A tyrosine flanked by charged side chains marks the helical site studied here, on a DUF357 domain-containing protein from unclassified Candidatus Micrarchaeota. The binder was an antibody Fv. All structures and binding outcomes were computed, and none was measured.

Target: MFMVGEKERVEIDIKKFHESMEGLPIGEREKLAVLTAKKYCSDAEYFLKKGEIFTAFGSIAYAHGLLDAIVKYKD

Starting Fv: VH: EVKLLESGPGLVAPSESLSITCTISGFSLSLYMISWIRQPPGKGLEWLGVILITGTPDFNSLFKSRLSITRDNSKSQVFLEMDSLQTDDTAMYYCAKINDAGSIDYWGQGTSVTVSS VL: EIVMTQSPKFMSTSIGDRVNITCKATQNVEEYVTWYQQKPGQSPQALIFLASNRFTGVPARFTGSGSGTDFTLTINNVKSEDLADYFCLQDKHAEDTFGSGTKLEIK

Predicted starting complex, target first:
């Protein structure tokens, strides 16, 4: 039973990534990880546009993982 | 000023390989995708592929078995390699920048490649 | 693969005229169409993205419209410098595809 379509799930995760980036303070150590997370979000947007939903989900999930690690260890 | 400059061999013998370097300036290569396009003489434009920000390539299926696209962000360079060239691969080859909206916004001046014995 | 069919293939017009160039896709490409101008001996230059948005520096006399499968580039008040080939591009679907091209000549 599907509650949310796979494409819609990826769209939601991309939107949440952009919301999490708003106002995020970035330390010197975190700059590379944030840049890497942005790169994978961009890849997810590319693949979502092209209809490669599974690949897009993998990319945005990885971007969120990087961002979550930064937020949880910020100090 | 955004600039892209293609540098290639000019003349290639049939069955040999092509290598073209796209050197960019005026923007950070690490933040943008780069597309490759060619234009055979007197003909329209053919999309060859793109190199994504992560370094993942995506290719036109007609060329996929013969193409390699890579990037070196530290040199501000993107590389196109194509194997097993034939005379119908004669064309002007372009690299192009893809903007934040996902659209090609700036093209290089192109480099002419002729495949001849 | 998505085929982008342009018409007309060739057009001769006078300074001051209004010109319409169309691009038709074999499948729905939503708004993901970009228009390019290629003057003789030059590489392409970007005009319109996402069907209707002008790139920075593009004169207001260039407008784009359409969505789905039917797209139009309109050149109002044609000038001598508009002599060029014009191409559409779809990038909604894998294997980006260019239109067949329209050659615009100025009388």
């Amino acid at each position: 039973m599907f509650m949310v379509g796979e494409k819609e799930r990826v769209e939601i995760d991309i939107k949440k990534f952009h919301e999490s980036m708003e106002g995020l303070p970035i330390g010197e150590r975190e700059k590379l990880a944030v840049l890497t997370a942005k790169k994978y979000c961009s890849d997810a947007e590319y693949f979502l546009k092209k209809g490669e939903i599974f690949t897009a989900f993998g990319s945005i999930a990885y971007a969120h993982g990087l961002l979550d690690a930064i937020v949880k260890y910020k100090d | 000023e955004v600039k892209l400059l293609e540098s290639g061999p000019g003349l290639v013998a049939p069955s040999e390989s092509l290598s073209i370097t796209c050197t960019i300036s005026g923007f950070s290569l690490s933040l943008y995708m780069i597309s490759w396009i060619r234009q055979p003489p007197g003909k329209g434009l053919e999309w060859l592929g793109v190199i994504l920000i992560t370094g993942t390539p995506d290719f036109n299926s007609l060329f996929k078995s013969r193409l390699s696209i890579t990037r070196d962000n530290s040199k501000s360079q993107v590389f196109l390699e194509m194997d097993s060239l034939q005379t119908d691969d004669t064309a002007m080859y372009y690299c192009a920048k893809i903007n934040d909206a996902g659209s090609i916004d700036y093209w290089g001046q192109g480099t002419s490649v002729t495949v001849s014995s | 693969e998505i085929v982008m069919t342009q018409s007309p293939k060739f057009m001769s017009t006078s300074i001051g005229d209004r010109v319409n160039i169309t691009c038709k896709a074999t499948q729905n490409v939503e708004e993901y169409v970009t228009w390019y101008q290629q003057k003789p001996g030059q590489s392409p230059q970007a005009l319109i993205f996402l069907a209707s948005n002008r790139f920075t520096g593009v004169p207001a006399r260039f407008t784009g419209s359409g969505s789905g499968t039917d797209f139009t580039l309109t050149i109002n008040n044609v000038k001598s410098e508009d002599l060029a080939d014009y191409f559409c591009l779809q990038d909604k679907h894998a294997e980006d595809t260019f239109g067949s091209g329209t050659k615009l000549e100025i009388k």

Numbering runs sequentially along each chain, with H: and L: marking the binder's heavy and light chains and target residues left unprefixed. Initially, the heavy chain surrounded that tyrosine, Tyr46, and reached Lys39 and Asp43, while the light chain met Lys49 and Lys50. Each mutant was compared with its parent, the best design up to that point.

## H:Met33Ala

The first change shortened H:Met33, which lay against Tyr46 from CDR-H1, to alanine. This variant was predicted to bind less tightly than the parent. It could not be placed reliably on the target, perhaps because a methyl group cannot cover the ring as methionine did.

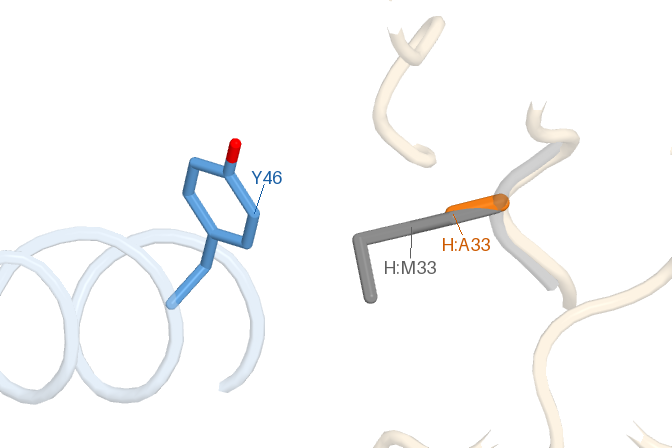
H:Met33Ala beside Tyr46, with the old side chain gray, the new one orange and target residues blue. Throughout, dashed lines are the polar contacts of just the one model drawn; only those that persist from model to model count as bonds in the text.

## H:Leu52Ile

H:Leu52 in CDR-H2, nestled against Asp43, Tyr46 and Phe47, became isoleucine. The prediction amounted to a large loss for binding. No dependable pose emerged. Since the two residues are isomers, branching closer to the backbone presumably spoiled the fit.

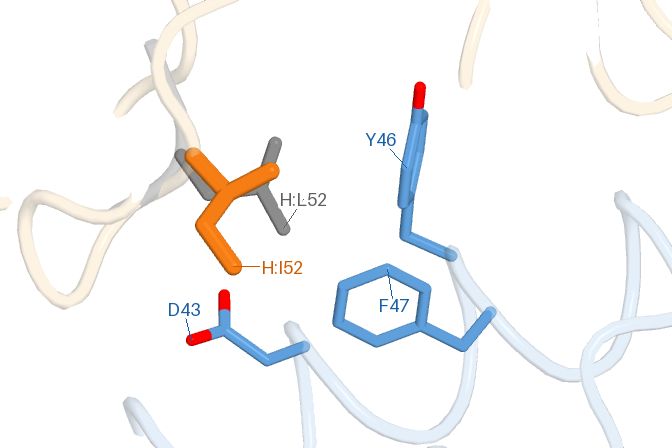
H:Leu52Ile with Asp43, Tyr46 and Phe47.

## L:Asp91Ser

Serine replaced L:Asp91 in CDR-L3, which formed a salt bridge with Lys49 and backbone hydrogen bonds to Lys49 and Lys50. Carrying serine, the Fv was expected to be a weaker binder. Its position was uncertain, but a neutral hydroxyl would be a poor substitute for the ion pair.

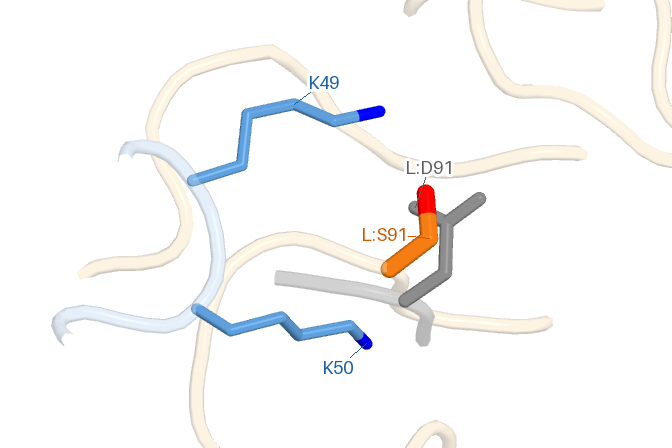
L:Asp91Ser with Lys49 and Lys50.

## L:Tyr32Val

L:Tyr32 in CDR-L1 rested against Lys49 and was changed to valine. The calculation placed this mutant far below the parent. Its binding mode was unresolved. An aromatic ring offers a broad surface to a lysine's long side chain, which valine probably could not match.

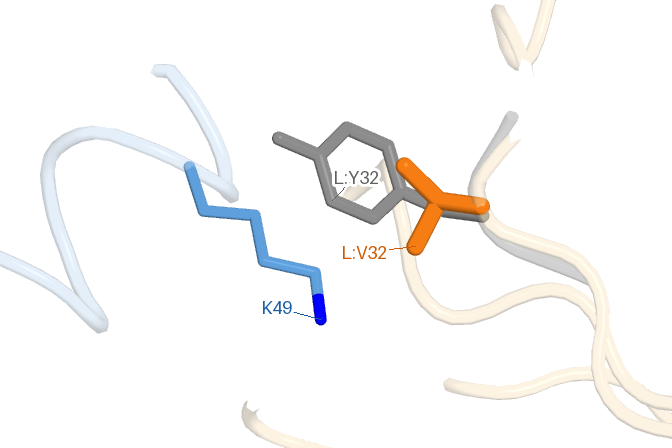
L:Tyr32Val near Lys49, with the mutant laid onto the parent's pose.

## H:Gly55Asp

H:Gly55 in CDR-H2, which had no lasting contact with the target, became aspartate. The variant was predicted to bind about as tightly as the parent and was not retained. Aspartate found no steady partner either, suggesting that its charge lay outside the interface.

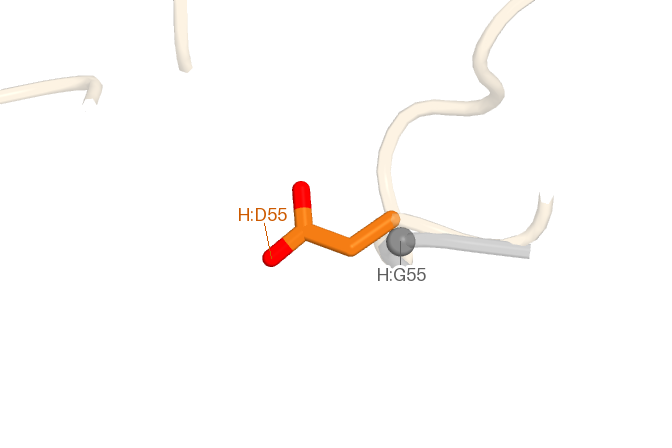
H:Gly55Asp, with no target residue near enough to be drawn.

## L:His93Tyr

Tyrosine replaced L:His93 in CDR-L3, whose backbone hydrogen-bonded to Lys50. In the model, this was a loss for binding. The complex had no reliable arrangement. A backbone contact does not explain a side-chain preference, although the larger ring may have disturbed the loop.

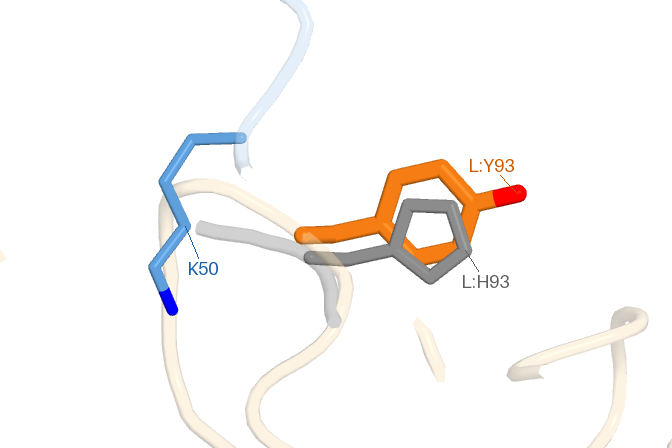
L:His93Tyr beside Lys50.

## H:Ser30Glu

H:Ser30 in CDR-H1 only grazed Lys39 and was changed to glutamate. With this change, the Fv was expected to be a stronger binder, and it became the parent. Glutamate lay along Lys39 and formed a salt bridge with it, apparently supplying the reach and charge that serine lacked.

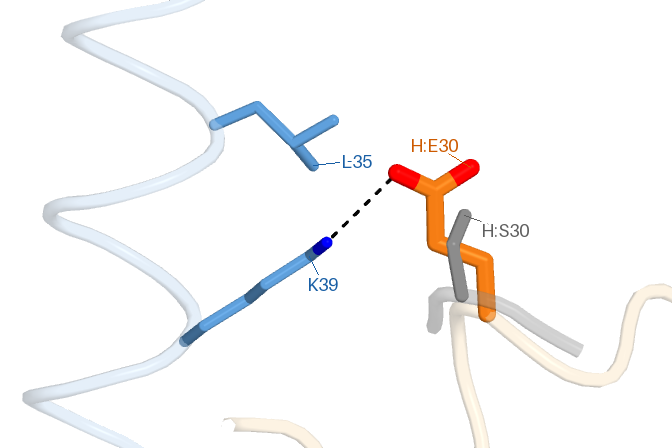
H:Ser30Glu with Leu35 and Lys39.

## H:Leu31Tyr

The adjacent H:Leu31, in marginal contact with Leu35, became tyrosine. The prediction put the mutant level with the parent, so leucine stayed. The ring did settle against Leu35, but extra packing at this edge of the site seemed to count for little.

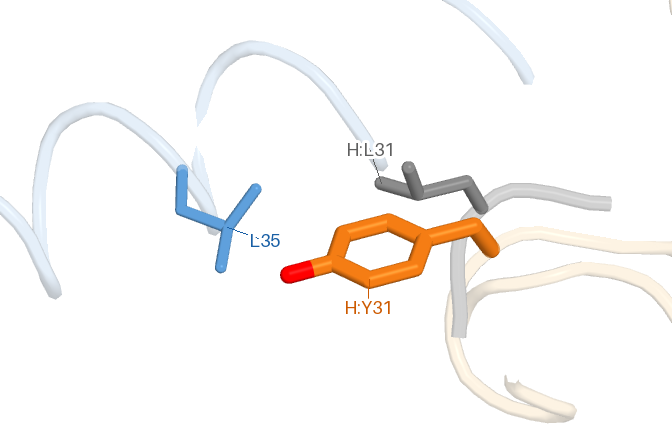
H:Leu31Tyr beside Leu35.

## H:Thr54Asp

Aspartate replaced H:Thr54 in CDR-H2, which touched Lys39, Tyr40 and Asp43 and hydrogen-bonded to Asp43. This variant was predicted to bind far less tightly than the parent. No trustworthy pose was found. The change likely exchanged a hydrogen-bond donor for a charge that repelled Asp43.

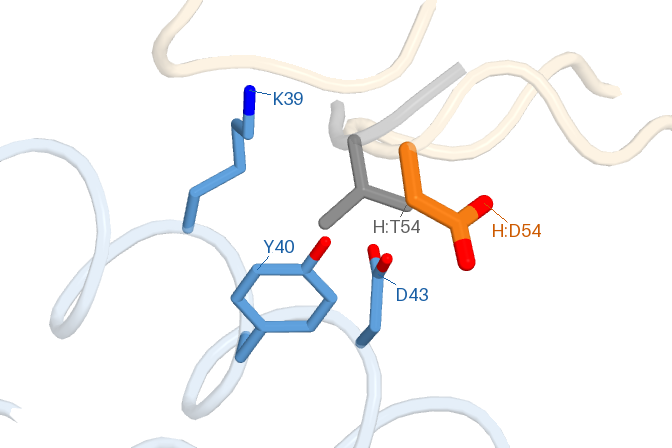
H:Thr54Asp with Lys39, Tyr40 and Asp43.

## L:Asp91Glu

L:Asp91, the salt-bridge partner of Lys49, was lengthened to glutamate. The computed result was a loss for binding. The backbone hydrogen bonds to Lys49 and Lys50 survived, but the salt bridge did not. Taken with the serine mutant, this suggested a need for both negative charge and aspartate's length.

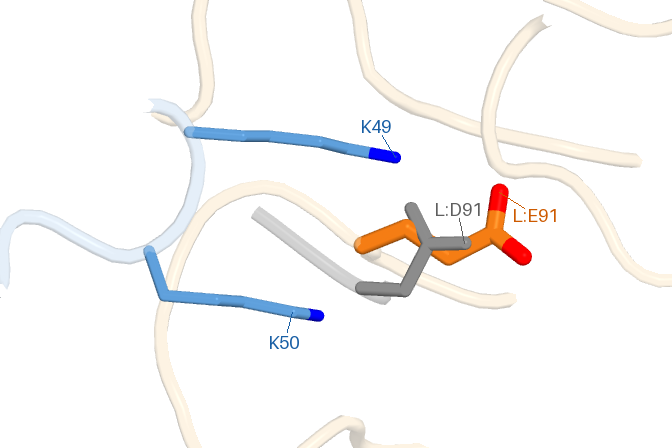
L:Asp91Glu with Lys49 and Lys50.

## H:Leu52Ile with H:Glu30 present

H:Leu52, still against Asp43, Tyr46 and Phe47, was changed to isoleucine in the current parent. Carrying it, the Fv was again expected to be a much weaker binder. Isoleucine touched the same residues, and the H:Ile53 backbone gained a hydrogen bond to Asp43, but H:Asp58 no longer packed against Tyr46. The altered branching may have shifted the loop around the tyrosine.

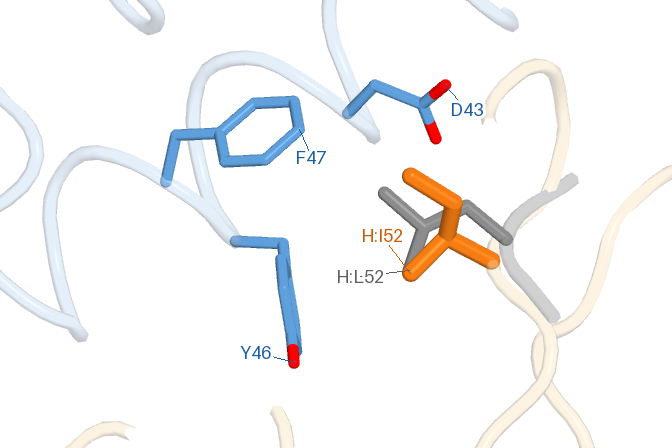
H:Leu52Ile among Asp43, Tyr46 and Phe47.

## H:Val50Gln

H:Val50 in CDR-H2, another neighbor of the Tyr46 ring, became glutamine. Modelling placed the mutant far below the parent. Its placement was unreliable, plausibly because a longer, polar side chain was ill suited to a close, nonpolar contact.

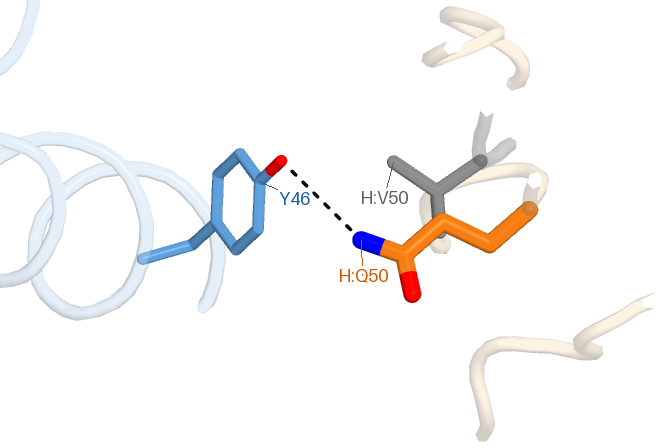
H:Val50Gln beside Tyr46.

## L:Asp96His

Histidine replaced L:Asp96 in CDR-L3, which formed a salt bridge with Lys50. The variant was predicted to bind much less tightly than the parent. Histidine made no stable contact, and the distant H:Glu30 lost its packing and salt bridge with Lys39. Removing one charged anchor may therefore have unsettled the whole Fv.

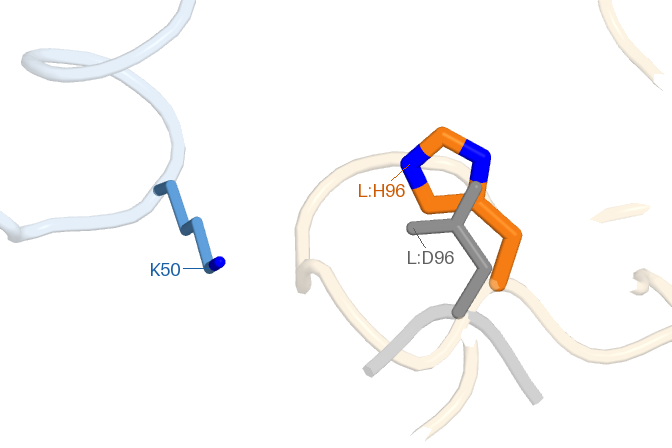
L:Asp96His near Lys50.

## H:Ile53His

H:Ile53 in CDR-H2, which leaned on Lys39, became histidine. The prediction indicated a gain for binding, and the change was carried forward. Histidine kept the Lys39 contact, reached Ser42 and hydrogen-bonded to Asp43 through both side chain and backbone. Nearby, the H:Thr54 backbone also bonded to Asp43, and H:Glu30 gained contact with Leu35. A ring able to donate a hydrogen bond probably suited this polar patch better than a hydrocarbon.

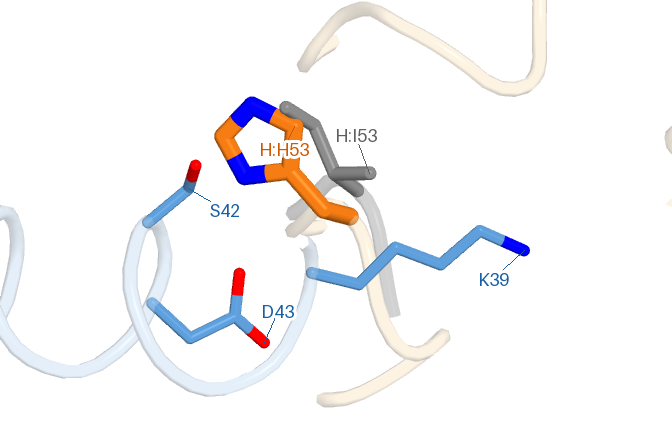
H:Ile53His with Lys39, Ser42 and Asp43.

## H:Gly102Gln

Glutamine replaced H:Gly102 in CDR-H3, which only brushed Lys49. So modified, the Fv was expected to be a stronger binder, and it became the parent. Glutamine lay against Lys49 and hydrogen-bonded to the Glu45 backbone, apparently bridging a gap that glycine had left open.

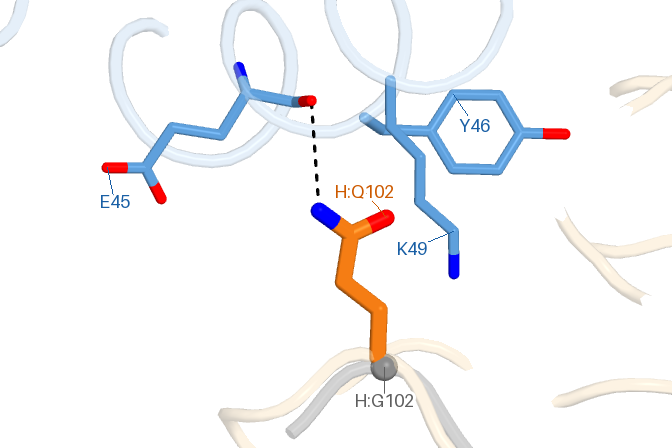
H:Gly102Gln with Glu45, Tyr46 and Lys49.

## H:Thr56Ile

H:Thr56 in CDR-H2, at the fringe of Phe47, became isoleucine. The calculation left this mutant level with the parent, and threonine was kept. Isoleucine scarcely reached Phe47 either, so its greater hydrophobicity presumably had little to act on.

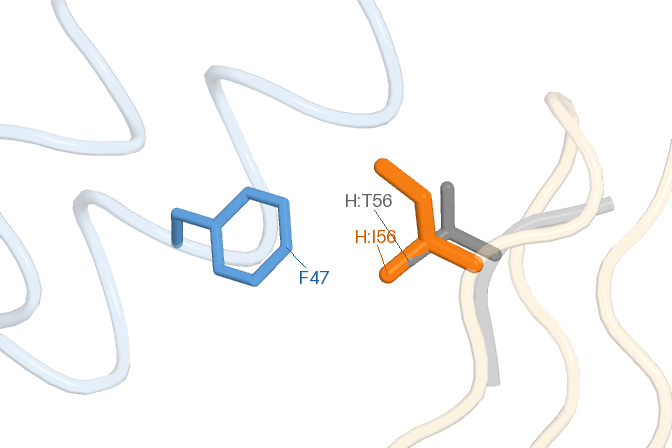
H:Thr56Ile near Phe47.

## H:Gln102Trp

H:Gln102, which touched Lys49 and bonded to the Glu45 backbone, was changed to tryptophan. This variant was predicted to bind less tightly than the parent. The indole spread over Glu45, Tyr46 and Lys49, but the hydrogen bond disappeared. Given the glycine result as well, a well-placed polar group seemed to matter more than bulk.

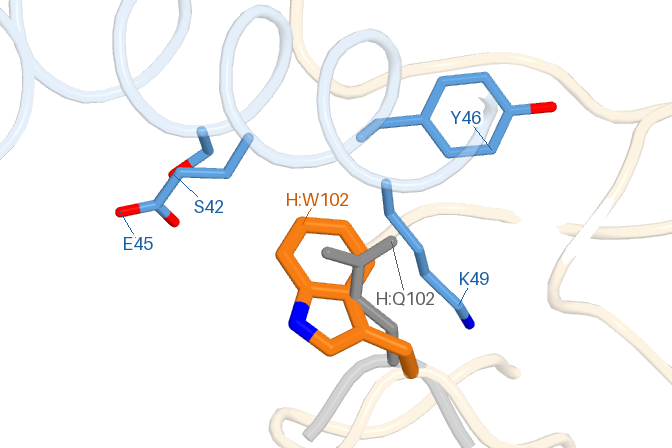
H:Gln102Trp with Ser42, Glu45, Tyr46 and Lys49.

## The resulting design

The best design combined H:Ser30Glu, H:Ile53His and H:Gly102Gln. It was predicted to bind far better than the starting Fv, with a confidently modelled interface.

Final Fv: VH: EVKLLESGPGLVAPSESLSITCTISGFSLELYMISWIRQPPGKGLEWLGVILHTGTPDFNSLFKSRLSITRDNSKSQVFLEMDSLQTDDTAMYYCAKINDAQSIDYWGQGTSVTVSS VL: EIVMTQSPKFMSTSIGDRVNITCKATQNVEEYVTWYQQKPGQSPQALIFLASNRFTGVPARFTGSGSGTDFTLTINNVKSEDLADYFCLQDKHAEDTFGSGTKLEIK

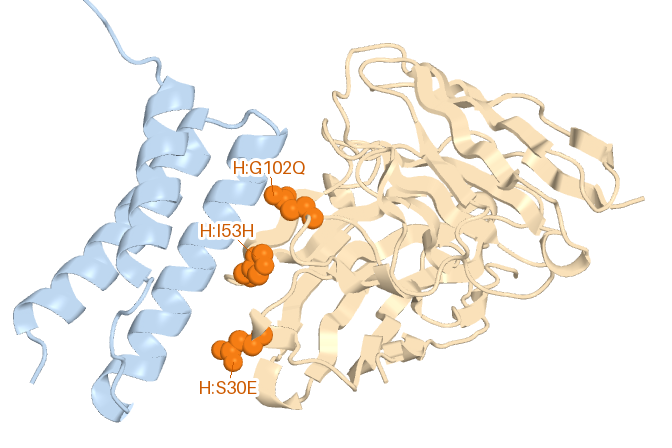
The final complex, with the target pale blue, the binder pale orange and side chains that differ from the start as orange spheres.

The predictions favored a closely fitted, nonpolar surround for Tyr46, formed by H:Met33, H:Val50 and H:Leu52, with H:Asp58 adding a hydrogen bond. Around it, they favored an acid for each lysine: H:Glu30 for Lys39, L:Asp91 for Lys49 and L:Asp96 for Lys50. Lys49 was also best served by the aromatic ring of L:Tyr32. Hydrogen-bond donors were preferred at H:His53 and H:Thr54, facing Asp43, and at H:Gln102, facing the Glu45 backbone. Each retained change added a salt bridge or hydrogen bond where contact had been slight or purely nonpolar.

The predictions argued against shrinking, rebranching or adding polarity to the nonpolar residues around Tyr46, placing an acid against Asp43, and removing or lengthening the light-chain carboxylates as tested. They also disfavored a small side chain at L:32, tyrosine at L:93 and tryptophan at H:102. The changes tried at the peripheral positions H:31, H:55 and H:56 made little predicted difference.